# Side-chain swaps in a minibinder for an Anopheles protein

The target is the farnesoic acid O-methyl transferase domain-containing protein from Anopheles.

Target sequence, possibly one domain of the protein: MHRCSFRPFAKALLWLVLWLTIRPEQVASNGDFSYFYGVIAPTDTLCAKKVVGIGTKSPVQVDYSSKRPITAVSLDASNVAYQGFNALITRGGIGQLDITFSLNGPWVFPYYIELDYYCKAPDQH

Starting binder sequence: SDEFMEALAKEGGQETLEEIIEYYVELIREKAAEARGEEDEEEIMMLMMMLAQLVALRDELMAWKARHQ

Structure prediction before any mutation:
Amino acid sequence: MHRCSFRPFAKALLWLVLWLTIRPEQVASNGDFSYFYGVIAPTDTLCAKKVVGIGTKSPVQVDYSSKRPITAVSLDASNVAYQGFNALITRGGIGQLDITFSLNGPWVFPYYIELDYYCKAPDQH
Amino acid sequence: SDEFMEALAKEGGQETLEEIIEYYVELIREKAAEARGEEDEEEIMMLMMMLAQLVALRDELMAWKARHQ
Repeated sequence: MHRCSFRPFAKALLWLVLWLTIRPEQVASNGDFSYFYGVIAPTDTLCAKKVVGIGTKSPVQVDYSSKRPITAVSLDASNVAYQGFNALITRGGIGQLDITFSLNGPWVFPYYIELDYYCKAPDQH
Repeated sequence: SDEFMEALAKEGGQETLEEIIEYYVELIREKAAEARGEEDEEEIMMLMMMLAQLVALRDELMAWKARHQ
């Protein structure tokens, strides 16, 4: 019997080997852990927050539509990764009412990404 | 190493690694939903670090496979 029950045994062995011998080598990252688009004016307000949760598969699109022009967006990942992510605006943008990001990084995100959206203040008379 | 990656690829290591990754994702989600205080937060952080290493290994395996095809 050369290979009986190899899958369950291989899973246990792989886990044990990874636990006992894994030394994280620095993986050159092509992405960062935070991005900032636009400029926050003194009268701008935080109009939305969104979170891309742990386990989300890459790539992911994050849509937002606002009644007021979007002046800035901050994207920040939680602080535990060897691989960053890339953020690309695929629709809309700063100064517009809509913005869509395509976030690309690890096969699944092992961290949270928080998106903070800033918009022009409501009209004042 | 190339030898480790070759062995991992030949023995269905990608599927096994993906299963382990999914296990860690679910474990972290469960622990995060039940988190109560600093000790739980530290455990979650440790699990997130392990998940990041596993995902990095899986992505390195995929890159290695692409180079050898």

All structures here are predicted, and each verdict on binding is computed from them rather than measured.

## Gln53Asp

What does Gln53Asp, in the binder's third helix, do to the starting design?

The modelled interface deteriorates sharply. Gln53 rests against the target's Tyr82, whereas the mutant has no reliable placement on the target. Aspartate is shorter and negatively charged, so it may be a poor partner for the aromatic ring in this arrangement. The starting design stays.

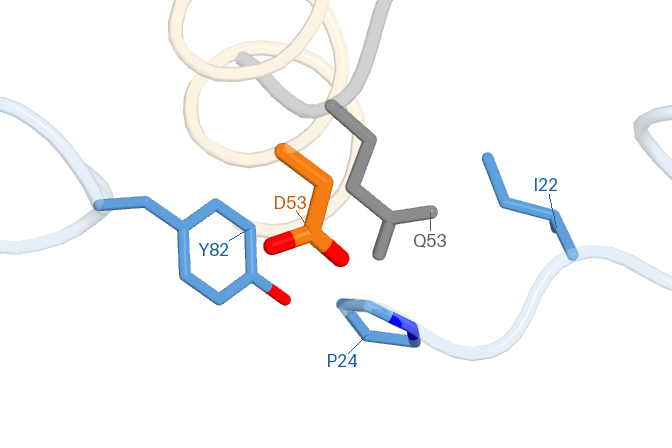
Gln53Asp is overlaid on the earlier pose near target Ile22, Pro24 and Tyr82, with the old side chain gray, the new one orange and target residues blue. The close-ups each come from a single predicted structure, whose polar contacts are dashed; the text goes by what most predictions agree on, which may be fewer bonds.

## Glu11Asn

How does Glu11Asn fare in the binder's first helix?

The calculation strongly disfavors it. Glu11 has no consistent contact with the target, yet the asparagine mutant cannot be positioned with confidence. The swap removes a negative charge, but the contacts do not explain the result. Glutamate is kept.

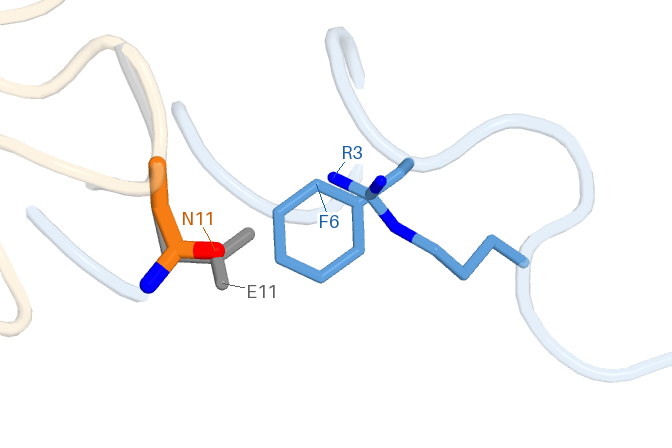
Glu11Asn is laid onto the earlier pose beside target Arg3 and Phe6.

## Ile21Val, Arg58Ile and Asp59Ala

What happens when Ile21Val in the second helix joins Arg58Ile and Asp59Ala in the third?

This mutant is inferior by the score. Originally, binder Ile21 and Arg58 lie against target Trp107, and Asp59 hydrogen bonds to its backbone. Ile58 still meets that tryptophan, but the smaller Val21 only grazes target Val108. Ala59, with no side-chain group for hydrogen bonding, just brushes target Tyr82 and Trp107.

The binder also shifts: its Glu11 forms a salt bridge with target Lys11, its Leu54 reaches target Leu16, and its Met48 leaves target Val80. A looser hold on Trp107 may account for the decline, though no individual swap can be blamed. None is retained.

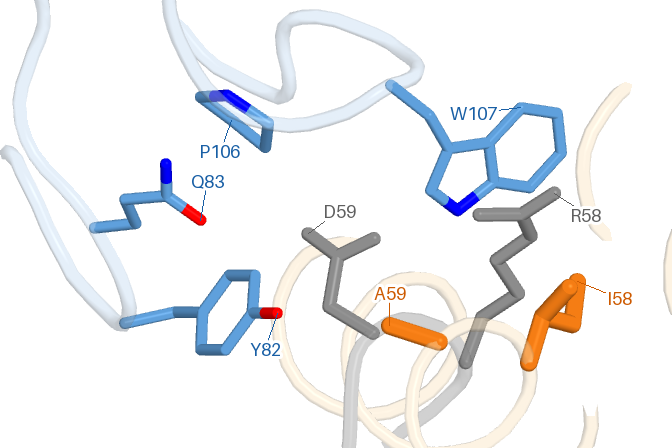
Asp59Ala and Arg58Ile are shown with target Tyr82, Gln83, Pro106 and Trp107.

## Leu54Phe

What is the effect of Leu54Phe in the binder's third helix?

It is predicted to boost binding. Leu54 makes no lasting target contact, but Phe54 settles against Ala12, Leu13 and Leu16 on a helix near the target's N-terminus. The larger ring probably reaches nonpolar surface that leucine leaves uncovered.

As the pose shifts, the binder's first helix engages the same target helix, with Phe4 against target Leu18 and Ile22, and Glu11 against target Trp15. This mutant becomes the best design so far.

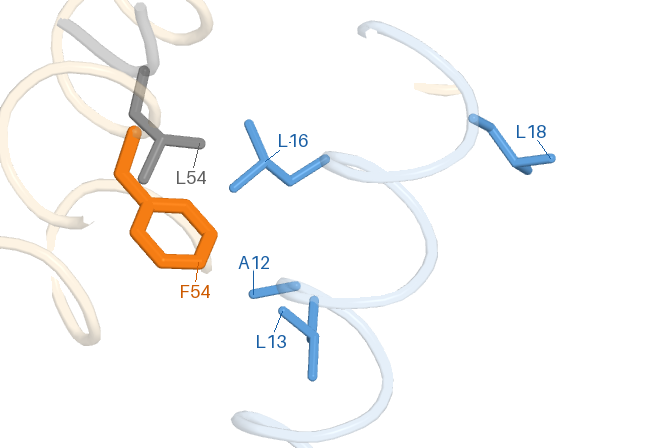
Leu54Phe appears with target Ala12, Leu13, Leu16 and Leu18.

## Gly12Phe

With Phe54 in place, how does the binder respond to Gly12Phe in the loop after its first helix?

The mutant is far inferior by the score. Gly12 has no regular partner on the target, and phenylalanine leaves the binding pose uncertain. Lost contacts cannot explain this, but glycine allows backbone angles that other residues resist, which this loop may need. The swap is dropped.

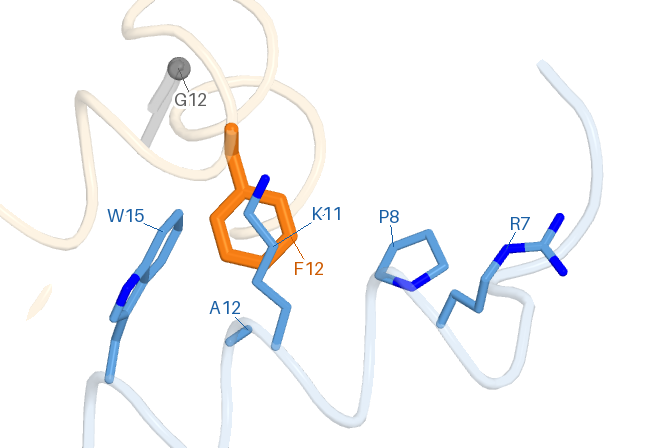
Gly12Phe is superimposed on the earlier pose near target Arg7, Pro8, Lys11, Ala12 and Trp15.

## Arg29Tyr

What follows from Arg29Tyr in the binder's second helix?

Predicted binding diminishes greatly. Arg29 hydrogen bonds to the backbone of Ile54 in a target loop, while the tyrosine mutant yields no trustworthy pose. Tyrosine can also donate a hydrogen bond, but its rigid ring probably cannot present the donor as arginine's long, flexible chain does. Arginine remains.

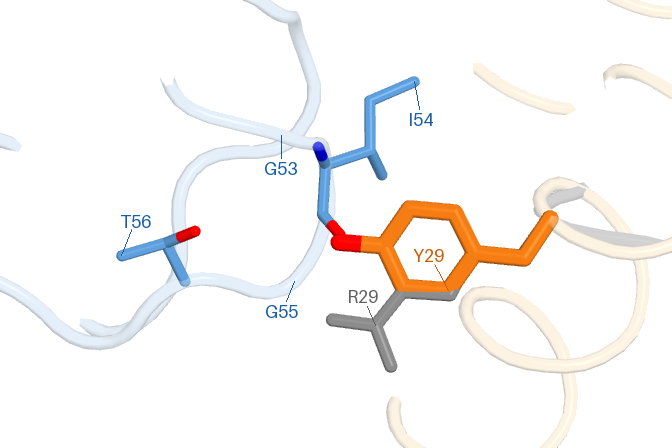
Arg29Tyr is placed on the earlier pose beside target Gly53, Ile54, Gly55 and Thr56.

## Thr16Ser, Val25Ile and Ala52Phe

How do Thr16Ser and Val25Ile in the second helix perform alongside Ala52Phe in the third?

The combination is heavily disfavored by the calculation. In the best design so far, binder Thr16 touches target Trp15, Val25 touches target Gly55, and Ala52 nestles against target Val80, Ala81 and Pro110. The mutant has no dependable pose.

Serine gives up a methyl group, isoleucine adds a carbon, and phenylalanine puts a whole ring where alanine fits. Crowding at position 52 is plausible, but the effects cannot be separated. All three swaps are discarded.

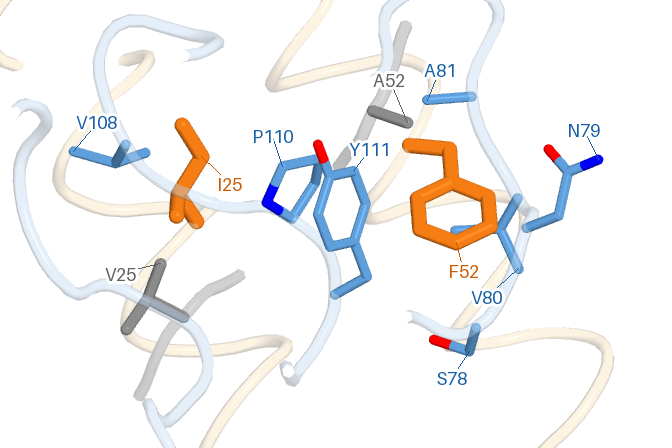
Ala52Phe and Val25Ile are overlaid on the earlier pose with target Ser78, Asn79, Val80, Ala81, Val108, Pro110 and Tyr111.

## Tyr23Phe, Gln53Asp and Leu57Met

What comes of Tyr23Phe in the second helix together with Gln53Asp and Leu57Met in the third?

The modelled interface improves. Binder Tyr23 touches target Cys4, whereas Phe23, without the hydroxyl, meets the nonpolar ring of target Phe9. Met57 preserves leucine's contacts with target Trp15, Leu16 and Trp19. Asp53 keeps glutamine's contact with target Leu16, and also lies against Trp19, hydrogen bonds to it and forms a salt bridge with target Arg23.

Elsewhere, binder Met5 gains target Trp19 and binder Leu17 gains target Trp15, while binder Phe54 loses target Leu13 and binder Ala56 loses target Trp19.

Gln53Asp alone was strongly disfavored in the starting design. It may be tolerated here because the altered pose supplies polar partners for its charge, but no single swap can claim the gain. All three carry forward with Phe54.

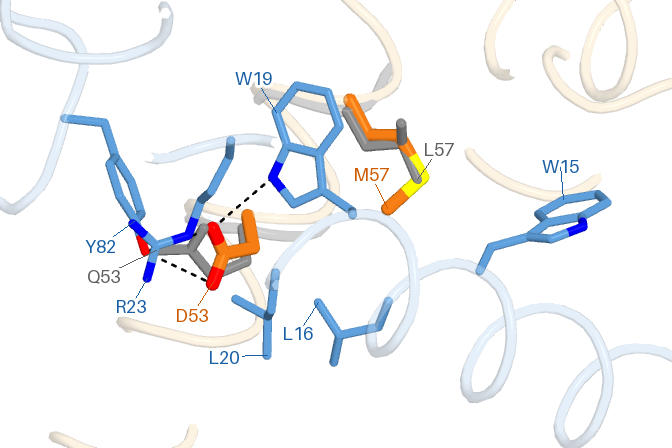
Gln53Asp and Leu57Met are seen with target Trp15, Leu16, Trp19, Leu20, Arg23 and Tyr82.

## Gly12Phe with Phe23, Asp53 and Met57

How does the loop swap Gly12Phe behave in this updated binder?

Once more, the modelled interface deteriorates severely. Gly12 still lacks a steady target contact, and the mutant again has no convincing placement. The same result in both backgrounds fits the idea that the loop needs glycine's flexibility or small size. Glycine stays.

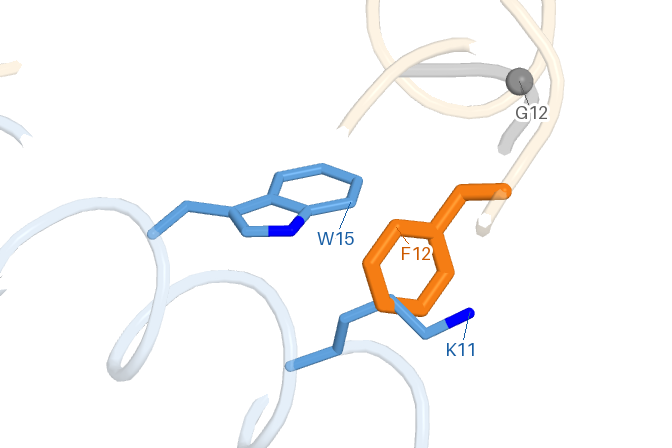
Gly12Phe is laid over the earlier pose near target Lys11 and Trp15.

## Ile28Asp

What does Ile28Asp do in the binder's second helix?

It is predicted to diminish binding substantially. Binder Ile28 sits against target Ile54, and with aspartate the model finds no clear pose. A charged group is costly to bury against a hydrocarbon side chain, which probably explains the loss. The swap is not adopted.

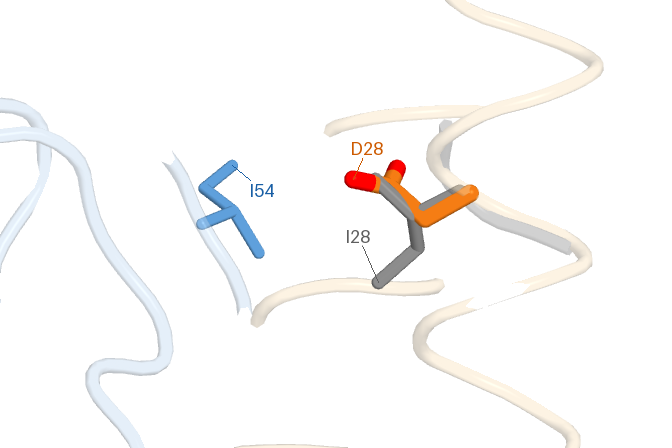
Ile28Asp is shown on the earlier pose next to target Ile54.

## Ser1Phe, Phe4Tyr and Arg29Gln

What is the verdict on Ser1Phe at the binder's N-terminus, Phe4Tyr in its first helix and Arg29Gln in its second?

Together they are much inferior by the score. Binder Ser1 only skims target Ile22, but Phe4 lies across target Trp15, Leu18, Trp19 and Ile22, and Arg29 bonds to the backbone of target Ile54. The mutant's pose is unresolved.

Phe1 adds bulk, Tyr4 brings a hydroxyl to a largely nonpolar patch, and Gln29 may be too short to reach the backbone. Any of these could contribute, and none is kept.

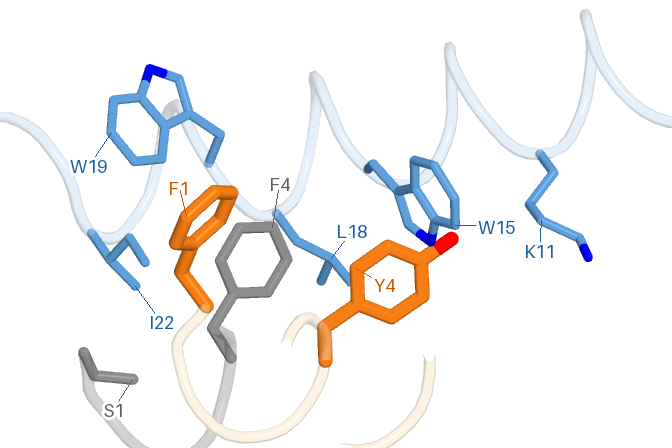
Phe4Tyr and Ser1Phe are overlaid on the earlier pose with target Lys11, Trp15, Leu18, Trp19 and Ile22.

## Leu51Trp

How does Leu51Trp play out in the binder's third helix?

The calculation disfavors it by a wide margin. Leu51 rests on target Pro110, but Trp51 meets target Tyr82 and Trp107 instead, and the binder moves. Its Glu18 and Ile21 lose target Trp107, its Val25 trades target Gly55 for Trp107, and its Ile28 picks up Trp107 and target Val108.

The bulky indole probably cannot fit leucine's space, and the new contacts apparently do not compensate for those lost. Leucine is retained.

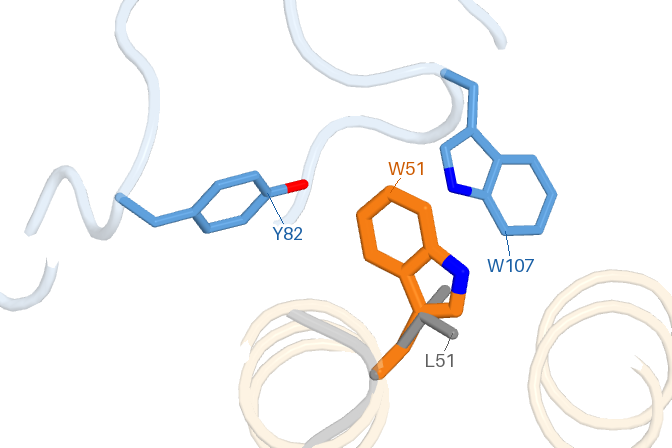
Leu51Trp is shown with target Tyr82 and Trp107, with the old binder laid onto the new pose.

## Glu18Met

What results from Glu18Met in the binder's second helix?

The modelled interface deteriorates markedly. Glu18 lies against target Trp107, and the methionine mutant cannot be placed reliably. Methionine could in principle cover a tryptophan well, so this contact alone does not explain the result. The binder keeps glutamate.

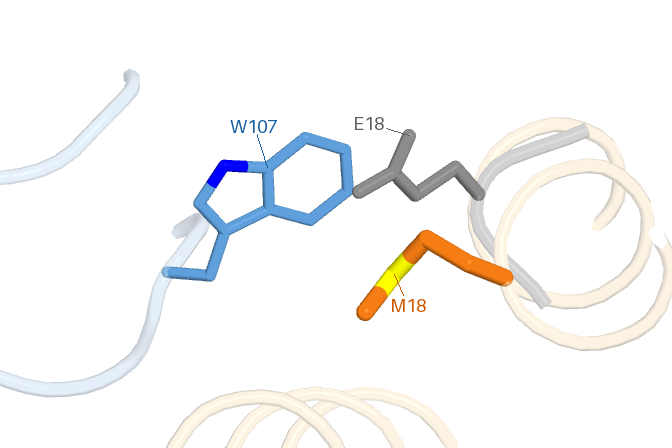
Glu18Met is superimposed on the earlier pose beside target Trp107.

## Leu51Tyr

Back in the binder's third helix, how does Leu51Tyr compare with the best design so far?

A large drop in binding is predicted. Leucine contacts target Pro110, whereas tyrosine leaves the pose in doubt. Taken with the tryptophan mutant, this suggests that the site suits a compact aliphatic side chain better than a large ring. The swap is set aside.

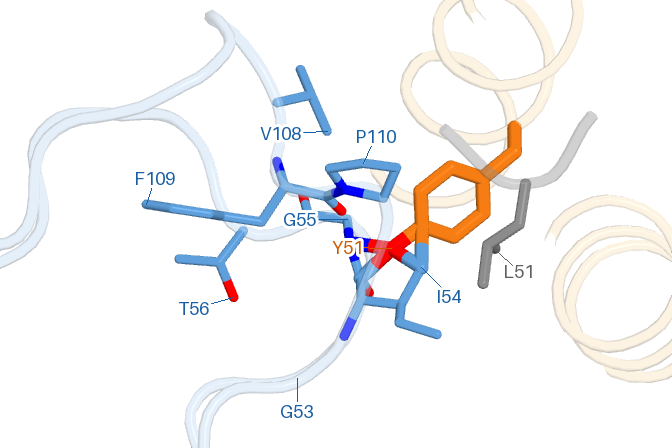
Leu51Tyr appears with target Gly53, Ile54, Gly55, Thr56, Val108, Phe109 and Pro110.

## Met48Ile

What difference does Met48Ile make in the binder's third helix?

This mutant ranks far lower by the score. Met48 reaches target Ile54 and Tyr111, but Ile48 contacts target Pro110 instead. Farther along, binder Val55 loses target Pro106 and binder Asp59 loses its packing against target Trp107. Shorter and branched near the backbone, isoleucine probably cannot follow methionine's path and may change how the helix sits. Methionine stays.

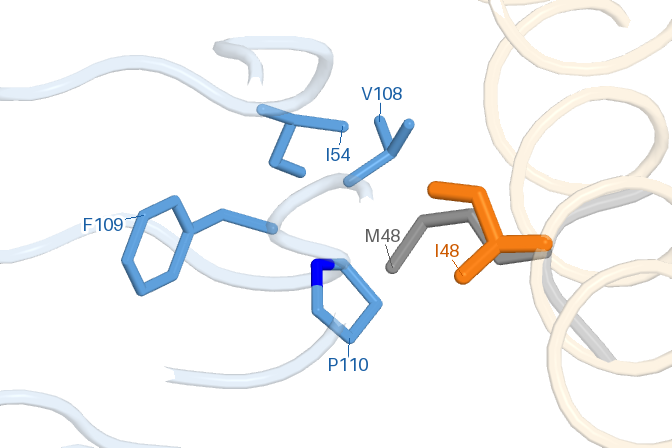
Met48Ile is drawn with target Ile54, Val108, Phe109 and Pro110, with the old binder laid onto the new pose.

## Arg58Tyr

Where does Arg58Tyr, in the binder's third helix, leave the design?

The calculation favors it. Both side chains lie against target Trp107, but tyrosine's aromatic ring may complement the indole better. Binder Phe54 regains target Leu13, Ala56 regains target Trp19, and Asp59 meets target Pro106. Meanwhile, binder Met5, Leu17 and Met48 lose target Trp19, Trp15 and Tyr111, respectively. The advantage may therefore owe something to these wider adjustments. Tyr58 is carried forward.

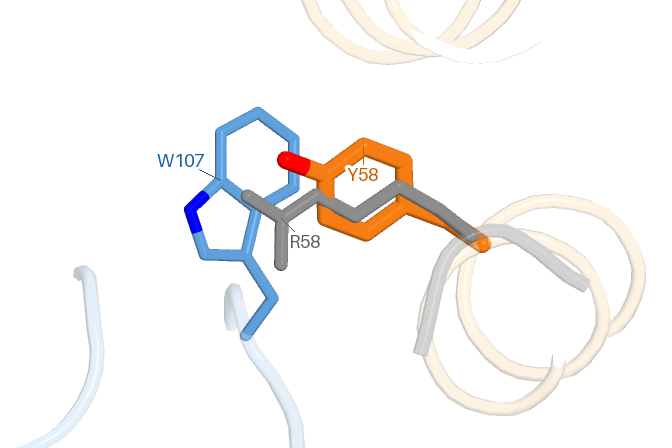
Arg58Tyr is shown beside target Trp107.

## The resulting binder

Which design ranks highest overall?

The last mutant does, combining Tyr23Phe, Gln53Asp, Leu54Phe, Leu57Met and Arg58Tyr. It is far superior to the start by the score, and its interface is predicted with confidence.

Final binder sequence: SDEFMEALAKEGGQETLEEIIEFYVELIREKAAEARGEEDEEEIMMLMMMLADFVAMYDELMAWKARHQ

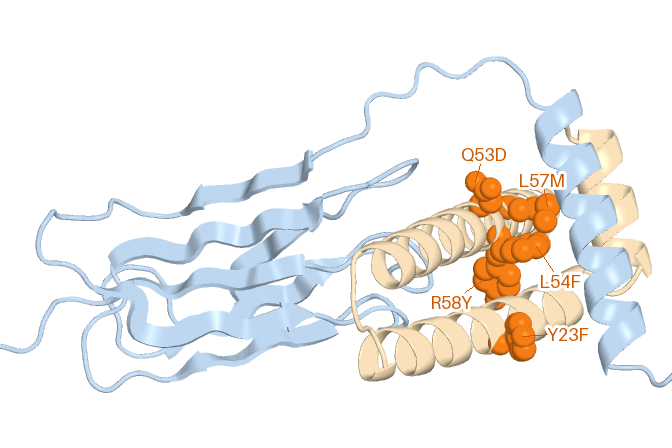
The whole final complex shows the target in pale blue, the binder in pale orange and the side chains that differ from the start as orange spheres.

## What this target wants from a binder

Which side chains do the predictions favor?

Along the target's N-terminal helix, they favor broad nonpolar coverage. Binder Phe54, supported by a single swap, covers target Ala12, Leu13 and Leu16. Binder Phe4, Leu8 and Met57 gather around target Trp15, while Ile20 and Phe23 meet target Phe9. Polar groups fit where they have partners: in the final model, binder Glu60 hydrogen bonds to target Trp19, and Asp53 to target Tyr82, without its earlier salt bridge.

On the target's loops, the predictions favor surrounding Trp107 with binder Glu18, Ile21 and an aromatic Tyr58, while Asp59 bonds to its backbone. Target Ile54 is served by nonpolar Ile28, flexible Met48 and the long hydrogen-bond donor Arg29. Target Pro110 is met by compact Leu51 and Ala52.

What do they suggest avoiding?

In the binder, they disfavor large rings at 51, aspartate at 28, isoleucine at 48, tyrosine at 29 and methionine at 18. Aspartate at 53 depends on context. Even Glu11 and Gly12, which have no steady target contacts at the start, appear sensitive to change, so a position without a partner should not be assumed free to vary.